# Side-chain replacements in a minibinder against BetI

The site on BetI, a transcriptional regulator from Tsukamurella paurometabola, mixes greasy and charged side chains on neighbouring helices. A binder must cover the nonpolar surface without stranding those charges away from water. All structures and binding outcomes here are computed predictions, not assay measurements.

Target sequence: MRSVAAEAGVSLRLVQYYFTSKQQLLVGALRRLEEQSNERWRARLTRIGADPTPWQVLTAFIEEALPTDPPSRNFYRVSSAFSGLASTDPALAAEPLAGGVGRLRAAVAAAFDDASRAGELAAGADPGLEADTLVALCNGLSTSVIIGHHTPERAVEIASYHLDRLFRKR

Starting binder: HLTPEEKLEKKAFRIWAKKHSTSKVKHQLNRDKTLLEVFKILAEAGFEKEKVEKIIKNLKLHIEVAKEVLKERQ

In silico complex, binder last:
Amino acid sequence: MRSVAAEAGVSLRLVQYYFTSKQQLLVGALRRLEEQSNERWRARLTRIGADPTPWQVLTAFIEEALPTDPPSRNFYRVSSAFSGLASTDPALAAEPLAGGVGRLRAAVAAAFDDASRAGELAAGADPGLEADTLVALCNGLSTSVIIGHHTPERAVEIASYHLDRLFRKR
Amino acid sequence: HLTPEEKLEKKAFRIWAKKHSTSKVKHQLNRDKTLLEVFKILAEAGFEKEKVEKIIKNLKLHIEVAKEVLKERQ
Repeated sequence: MRSVAAEAGVSLRLVQYYFTSKQQLLVGALRRLEEQSNERWRARLTRIGADPTPWQVLTAFIEEALPTDPPSRNFYRVSSAFSGLASTDPALAAEPLAGGVGRLRAAVAAAFDDASRAGELAAGADPGLEADTLVALCNGLSTSVIIGHHTPERAVEIASYHLDRLFRKR
Repeated sequence: HLTPEEKLEKKAFRIWAKKHSTSKVKHQLNRDKTLLEVFKILAEAGFEKEKVEKIIKNLKLHIEVAKEVLKERQ
């Protein structure tokens, strides 16, 4: 008959092994979903043409960021759950993917910087703050779509309305 | 239903749960429920199917055990 102390030692190591395995698989899955989201975004831009404007890049971001189809819905659901888990788990919070959409945020910031350098943003617009604002708006709209308060089409309309106001009128 | 490996893991997790506070077991239960929903999404997407299905079964076992231990403490 094994001792209680020996059984406790085995159980702790076995449980810790499964926790680590689940964390590694979750992080790998989230990284792949982010890569697939980036690939879908790039495909949208390729269909536009060889030299998309900052406006076109940001519009493509809105369409990818909102949960308008099963792949984007799955990405939002997994990313949102990861953020919730990371809020109470330092090991998950330490992962570079804790922000959920980090790579898309960098590309959004780059597009706003490009628009600013091209003189395309409205007077007084701060490209860094506008990038953070657009990402936050899309996160909030994504929640609204998932819980049924907005249709995907309405969410795209709201985000596009906001984006239109940031650019200088023709 | 359970393989010998799964029976061992279920026993190991029960030992772990009995050694920890109600608060910690509840926290792990809530975490495992969230993870279960995530891994179900990954299964639907076809990501690493065999590994994901094994994790789903493991999570269901952990959730069952955590609920049993918490009920015993009422």

Each candidate modifies the incumbent, the best design so far.

## Phe13Glu, Phe47Trp, Val52Glu, Asn58Gln

Binder Phe13 meets target Val15, loop residue Phe47 covers target Leu25, Ala29 and Arg32, Val52 grazes Leu25, and Asn58 hydrogen-bonds to target Lys22. Relative to the incumbent, these replacements lower predicted affinity. Glu13 has no steady partner, Trp47 shifts to target Arg32 and Leu33, and Gln58 moves to target Tyr18. Lost nonpolar coverage may be responsible.

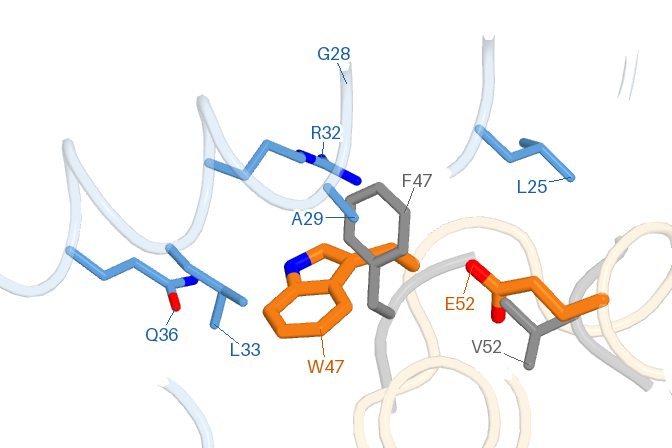
Phe47Trp and Val52Glu near target Leu25, Arg32 and Leu33, with old side chains gray, new ones orange and target residues blue. These views use one predicted model apiece and draw its polar contacts as dashes; the text counts only contacts that most of the models share.

## Leu8Tyr, Ile41Ala, Phe47Tyr, Ile55Val

Binder Leu8 grazes target Leu14, Ile41 meets target Asn74, Arg77 and Val78, and Ile55 shares target Leu25 with Phe47. On a first computed look, the set seems to hurt binding. The binder cannot be placed reliably, perhaps because shortening both isoleucines removes supporting surface.

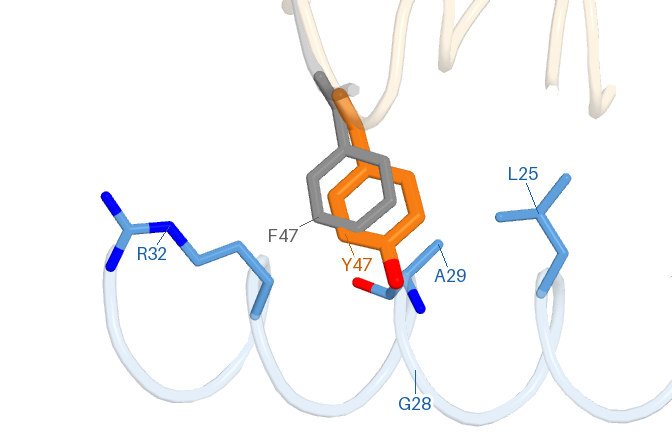
Phe47Tyr near target Leu25, Ala29 and Arg32.

## Gln28Ala, Arg31Glu, Lys51Arg

In binder helix 2, Gln28 touches target Phe19 and Arg31 pairs with target Asp89; in helix 3, Lys51 grazes target Leu25. The model estimates that these replacements diminish binding. The binder shifts, Arg51 reaches Phe19, and helix 1 loses contacts. Repulsion between Glu31 and Asp89 may contribute.

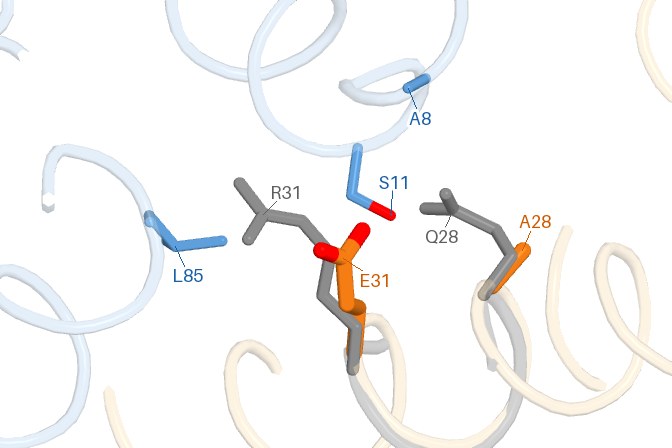
Arg31Glu and Gln28Ala near target Ala8, Ser11 and Leu85, with the old binder laid onto the new pose.

## Ala45Met, His62Phe

Ala45, in binder helix 2, has no steady partner, and His62 skims target Phe19 and Lys22. If both are replaced, binding is expected to improve, and this candidate becomes the incumbent. Met45 reaches target Leu33 and Asn74, while Phe62 remains marginal. Methionine's longer reach is a plausible cause, though neither replacement is tested alone.

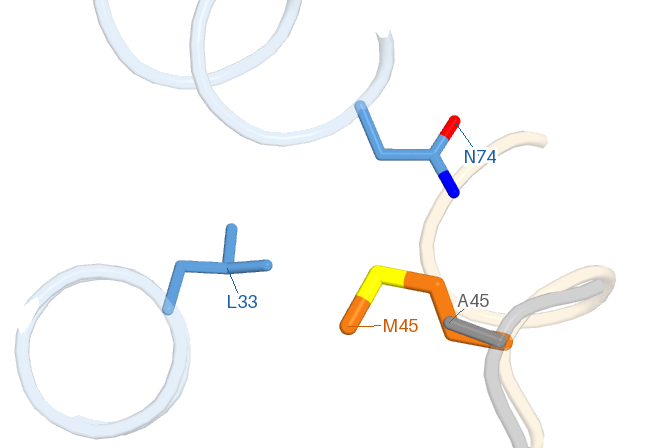
Ala45Met near target Leu33 and Asn74.

## Lys11Arg, Glu48Asp, Leu59Pro

Binder Lys11 pairs with target Glu7, Glu48 brushes target Leu25, and Leu59 rests on target Lys22. Against the incumbent, this set sharply lowers predicted affinity. No reliable arrangement emerges. Proline, which lacks a backbone hydrogen-bond donor, may disrupt helix 3.

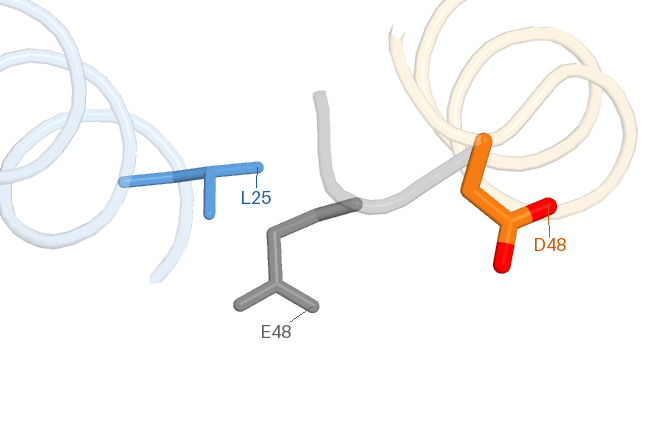
Glu48Asp near target Leu25, with the candidate laid onto the earlier pose.

## Phe39Trp, Phe62Tyr

Phe39, in binder helix 2, lies against target Lys22 and Leu25, while Phe62 grazes target Phe19. In the model, enlarging both rings seems to hurt binding badly. Trp39 meets target Leu25 and Leu26, and Tyr62 meets target Tyr18, which loses its hydrogen bond to binder Glu9. The extra bulk may unsettle neighbouring contacts.

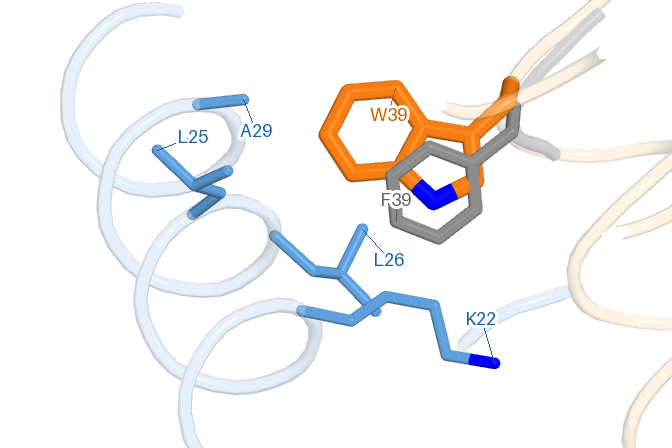
Phe39Trp near target Lys22, Leu25 and Leu26.

## Leu8Tyr, Phe39Glu, Leu42Phe, Ile55Tyr

Binder Leu8 touches target Leu14, Leu42 touches target Ala29, and Phe39 and Ile55 both cover target Lys22 and Leu25. The model estimates greatly diminished binding. The new aromatic rings all find partners, but Glu39 scarcely reaches Leu25. A carboxylate is probably a poor substitute for a ring on this greasy patch.

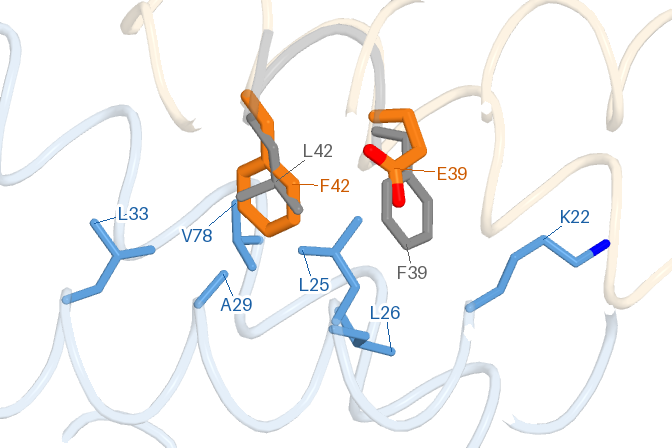
Leu42Phe and Phe39Glu near target Leu25, Ala29 and Val78.

## Ala12Leu, Glu48Phe

Ala12, in binder helix 1, sits against target Ser11, and loop residue Glu48 brushes target Leu25. If both are replaced, binding is predicted to weaken. Leu12 keeps Ser11, while Phe48 covers target Leu25, Ala29 and Arg32. Binder Phe47 loses Leu25, suggesting that the adjacent rings compete for one surface.

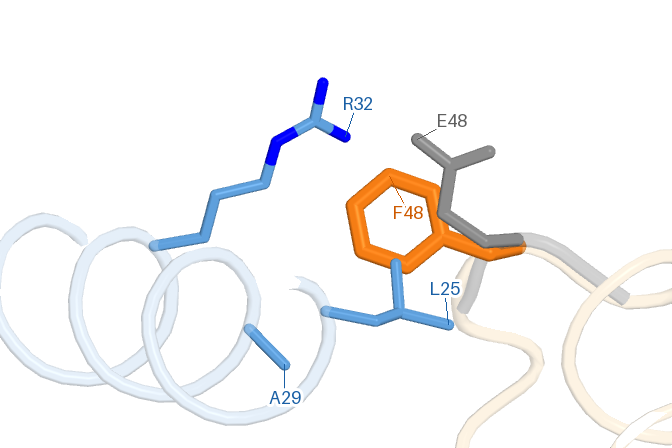
Glu48Phe near target Leu25, Ala29 and Arg32.

## Glu5Asp, Leu59Tyr

Binder Glu5 grazes target Tyr18, and Leu59 contacts target Lys22. Compared with the incumbent, the pair greatly lowers predicted affinity. Asp5 has no steady partner. Tyr59 keeps Lys22, but that lysine loses its salt bridge to binder Asp32, possibly through crowding by the larger ring.

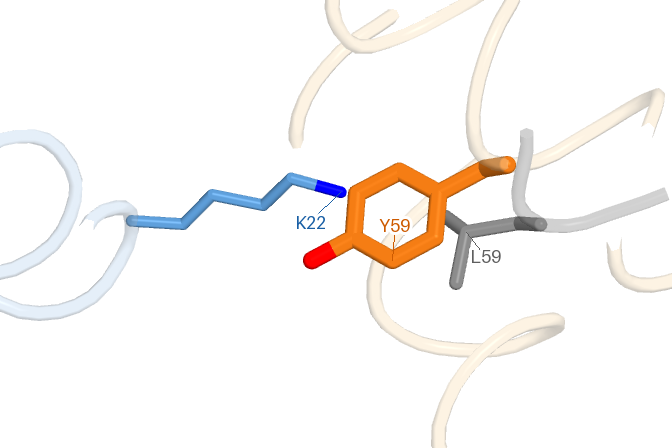
Leu59Tyr near target Lys22.

## Lys11Tyr, Lys19Asp, Arg31Leu, Leu35Tyr

Binder Lys11 and Arg31 pair with target Glu7 and Asp89, respectively; Lys19 touches target Leu12, and Leu35 touches target Leu85. In the model, the set seems to help binding, and it is carried forward. Both salt bridges disappear, but Tyr35 on helix 2 spans target Lys22, Leu26, Leu85 and Leu92 and hydrogen-bonds to Asp89. Leu31 meets target Thr88 and Asp89. Tyrosine's broad ring and polar tip may suit this mixed surface, although its contribution is not isolated.

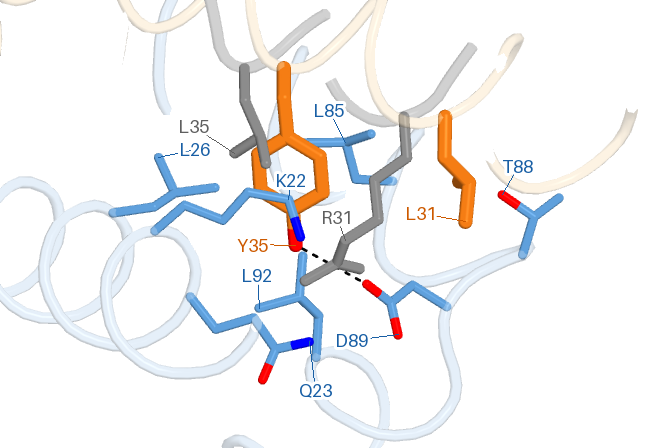
Leu35Tyr and Arg31Leu near target Lys22, Leu26, Leu85 and Asp89.

## Thr34Ile, Phe47Tyr

Binder Thr34 rests on target Leu85, and Phe47 covers target Leu25, Ala29 and Arg32. The model estimates essentially unchanged binding, so the incumbent stays. Those contacts persist, and Tyr47 adds a hydrogen bond to the Ala29 backbone. Binder Tyr35 loses target Leu92, perhaps offsetting any gain.

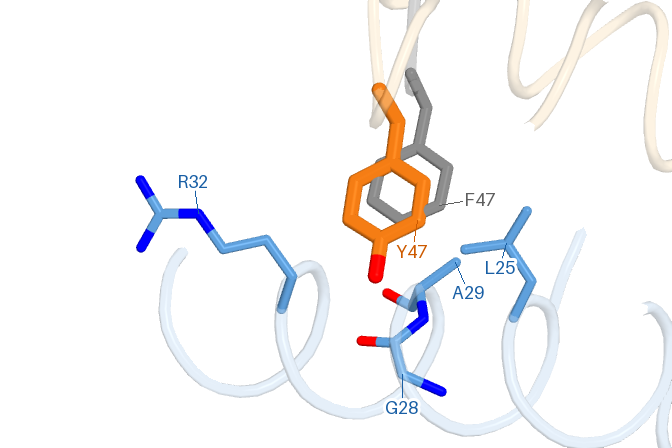
Phe47Tyr near target Leu25, Gly28, Ala29 and Arg32.

## Phe13Asn, Phe39Asp, Met45Val, Asn58Tyr

Binder Phe13 and Asn58 now touch target Tyr18, Phe39 covers target Lys22, Leu25 and Leu26, and Met45 reaches target Leu33 and Asn74. If these replacements are introduced, binding is expected to weaken severely. The model finds no dependable placement, plausibly because so much nonpolar surface is removed and a charge faces the leucines.

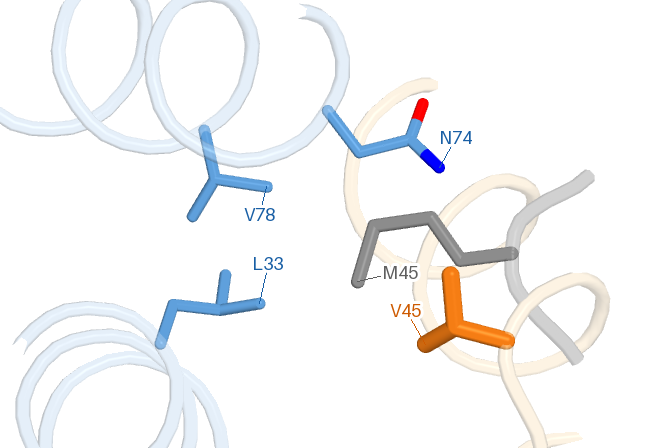
Met45Val near target Leu33, Asn74 and Val78.

## Leu31Ala, Phe47Tyr, Lys60Glu

Binder Leu31 touches target Thr88 and Asp89, Phe47 covers target Leu25, Ala29 and Arg32, and Lys60 has no steady partner. Against the incumbent, this set raises predicted affinity and is adopted. Tyr47 again hydrogen-bonds to the Ala29 backbone, and binder Val52 gains Leu25. However, Ala31 only grazes target Leu85, and Tyr35 loses its bond to Asp89. The contacts do not fully explain the gain, since Phe47Tyr also appears in neutral and unfavourable candidates.

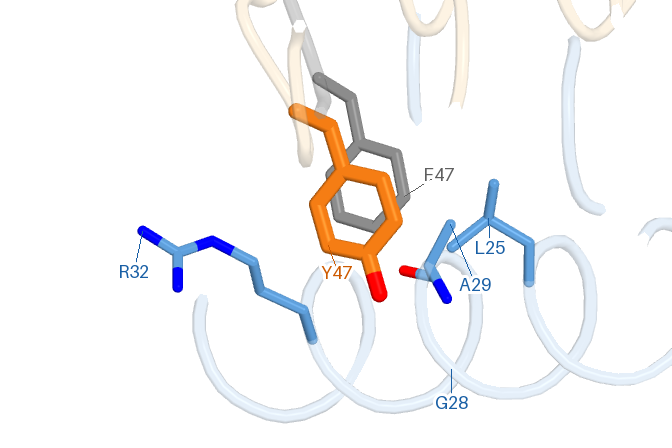
Phe47Tyr beside target Leu25, Ala29 and Arg32.

## Tyr11Trp, Glu44Gln, Lys51Val

Binder Tyr11 skims target Glu7 and Ser11, Glu44 grazes target Arg77, and Lys51 rests on target Leu25. The set seems neutral for predicted binding and is not retained. Trp11 makes firmer contact while Gln44 and Val51 make less, so small effects may cancel.

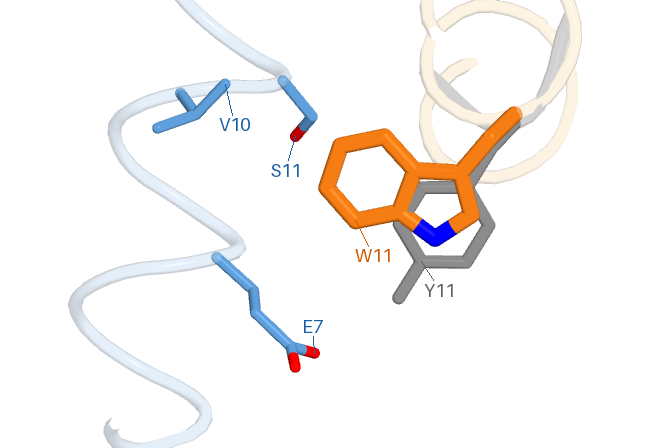
Tyr11Trp near target Glu7, Val10 and Ser11.

## Ile55Leu, Leu59Lys

In binder helix 3, Ile55 touches target Lys22 and Leu59 now touches target Tyr18. The model estimates that the pair sharply diminishes binding. Leu55 moves to target Ser21 and Leu25. Lys59 hydrogen-bonds to Tyr18 but lies close to Lys22, where charge repulsion may outweigh that bond.

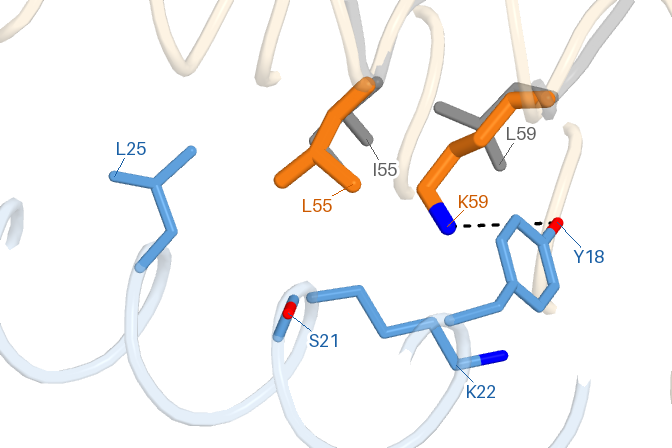
Leu59Lys and Ile55Leu near target Tyr18, Ser21, Lys22 and Leu25.

## Glu9Met, Leu59Lys

Glu9, in binder helix 1, grazes target Leu14, and Leu59 rests on target Tyr18. If both are replaced, binding is predicted to weaken greatly. Met9 engages Leu14 and Tyr18, but Lys59 again approaches target Lys22. The same result with a different companion replacement strengthens the case for repulsion.

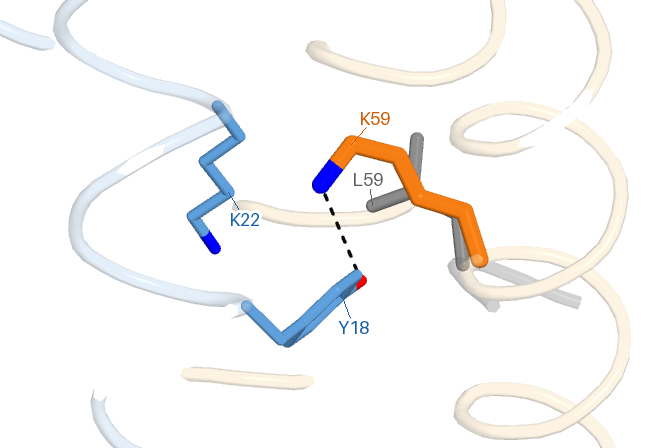
Leu59Lys near target Tyr18 and Lys22.

## The resulting design and what BetI favours

The best design carries Lys11Tyr, Lys19Asp, Arg31Ala, Leu35Tyr, Ala45Met, Phe47Tyr, Lys60Glu and His62Phe. Its predicted binding is far better than that of the start, and its interface is modelled with confidence.

Final sequence: HLTPEEKLEKYAFRIWAKDHSTSKVKHQLNADKTYLEVFKILAEMGYEKEKVEKIIKNLELFIEVAKEVLKERQ

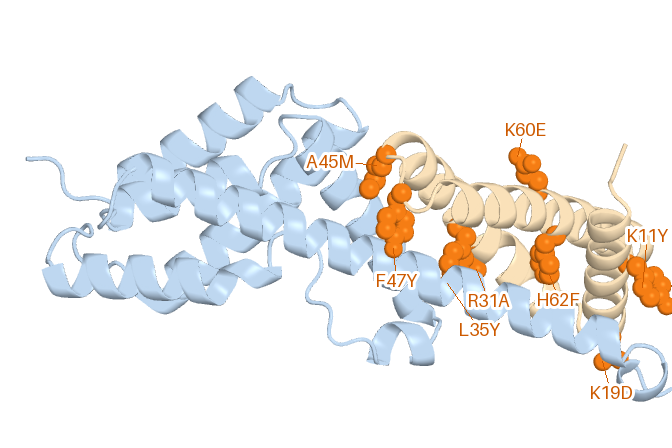
The final complex, with the target pale blue, the binder pale orange and side chains that differ from the start as orange spheres.

The predictions favour a largely nonpolar face on binder helix 2. Tyr35 and Phe39 cover the patch formed by target Lys22, Leu25, Leu26 and Leu85. Val38, Ile41, Leu42 and a long Met45 extend coverage toward target Val78, Asn74, Ala29 and Leu33. In the binder loop, phenylalanine or tyrosine at 47 suits target Leu25, Ala29 and Arg32. Binder Phe13, Leu59 and Phe62 surround target Tyr18, while the acidic binder Asp32 partners both Tyr18 and Lys22. The starting salt bridges from binder positions 11 and 31 appear dispensable.

Because replacements come in groups, single-position lessons remain inferences. The predictions disfavour acids or tryptophan at binder position 39, a competing ring at 48, and proline, tyrosine or lysine at 59, where a neutral aliphatic side chain appears to fit best beside target Lys22.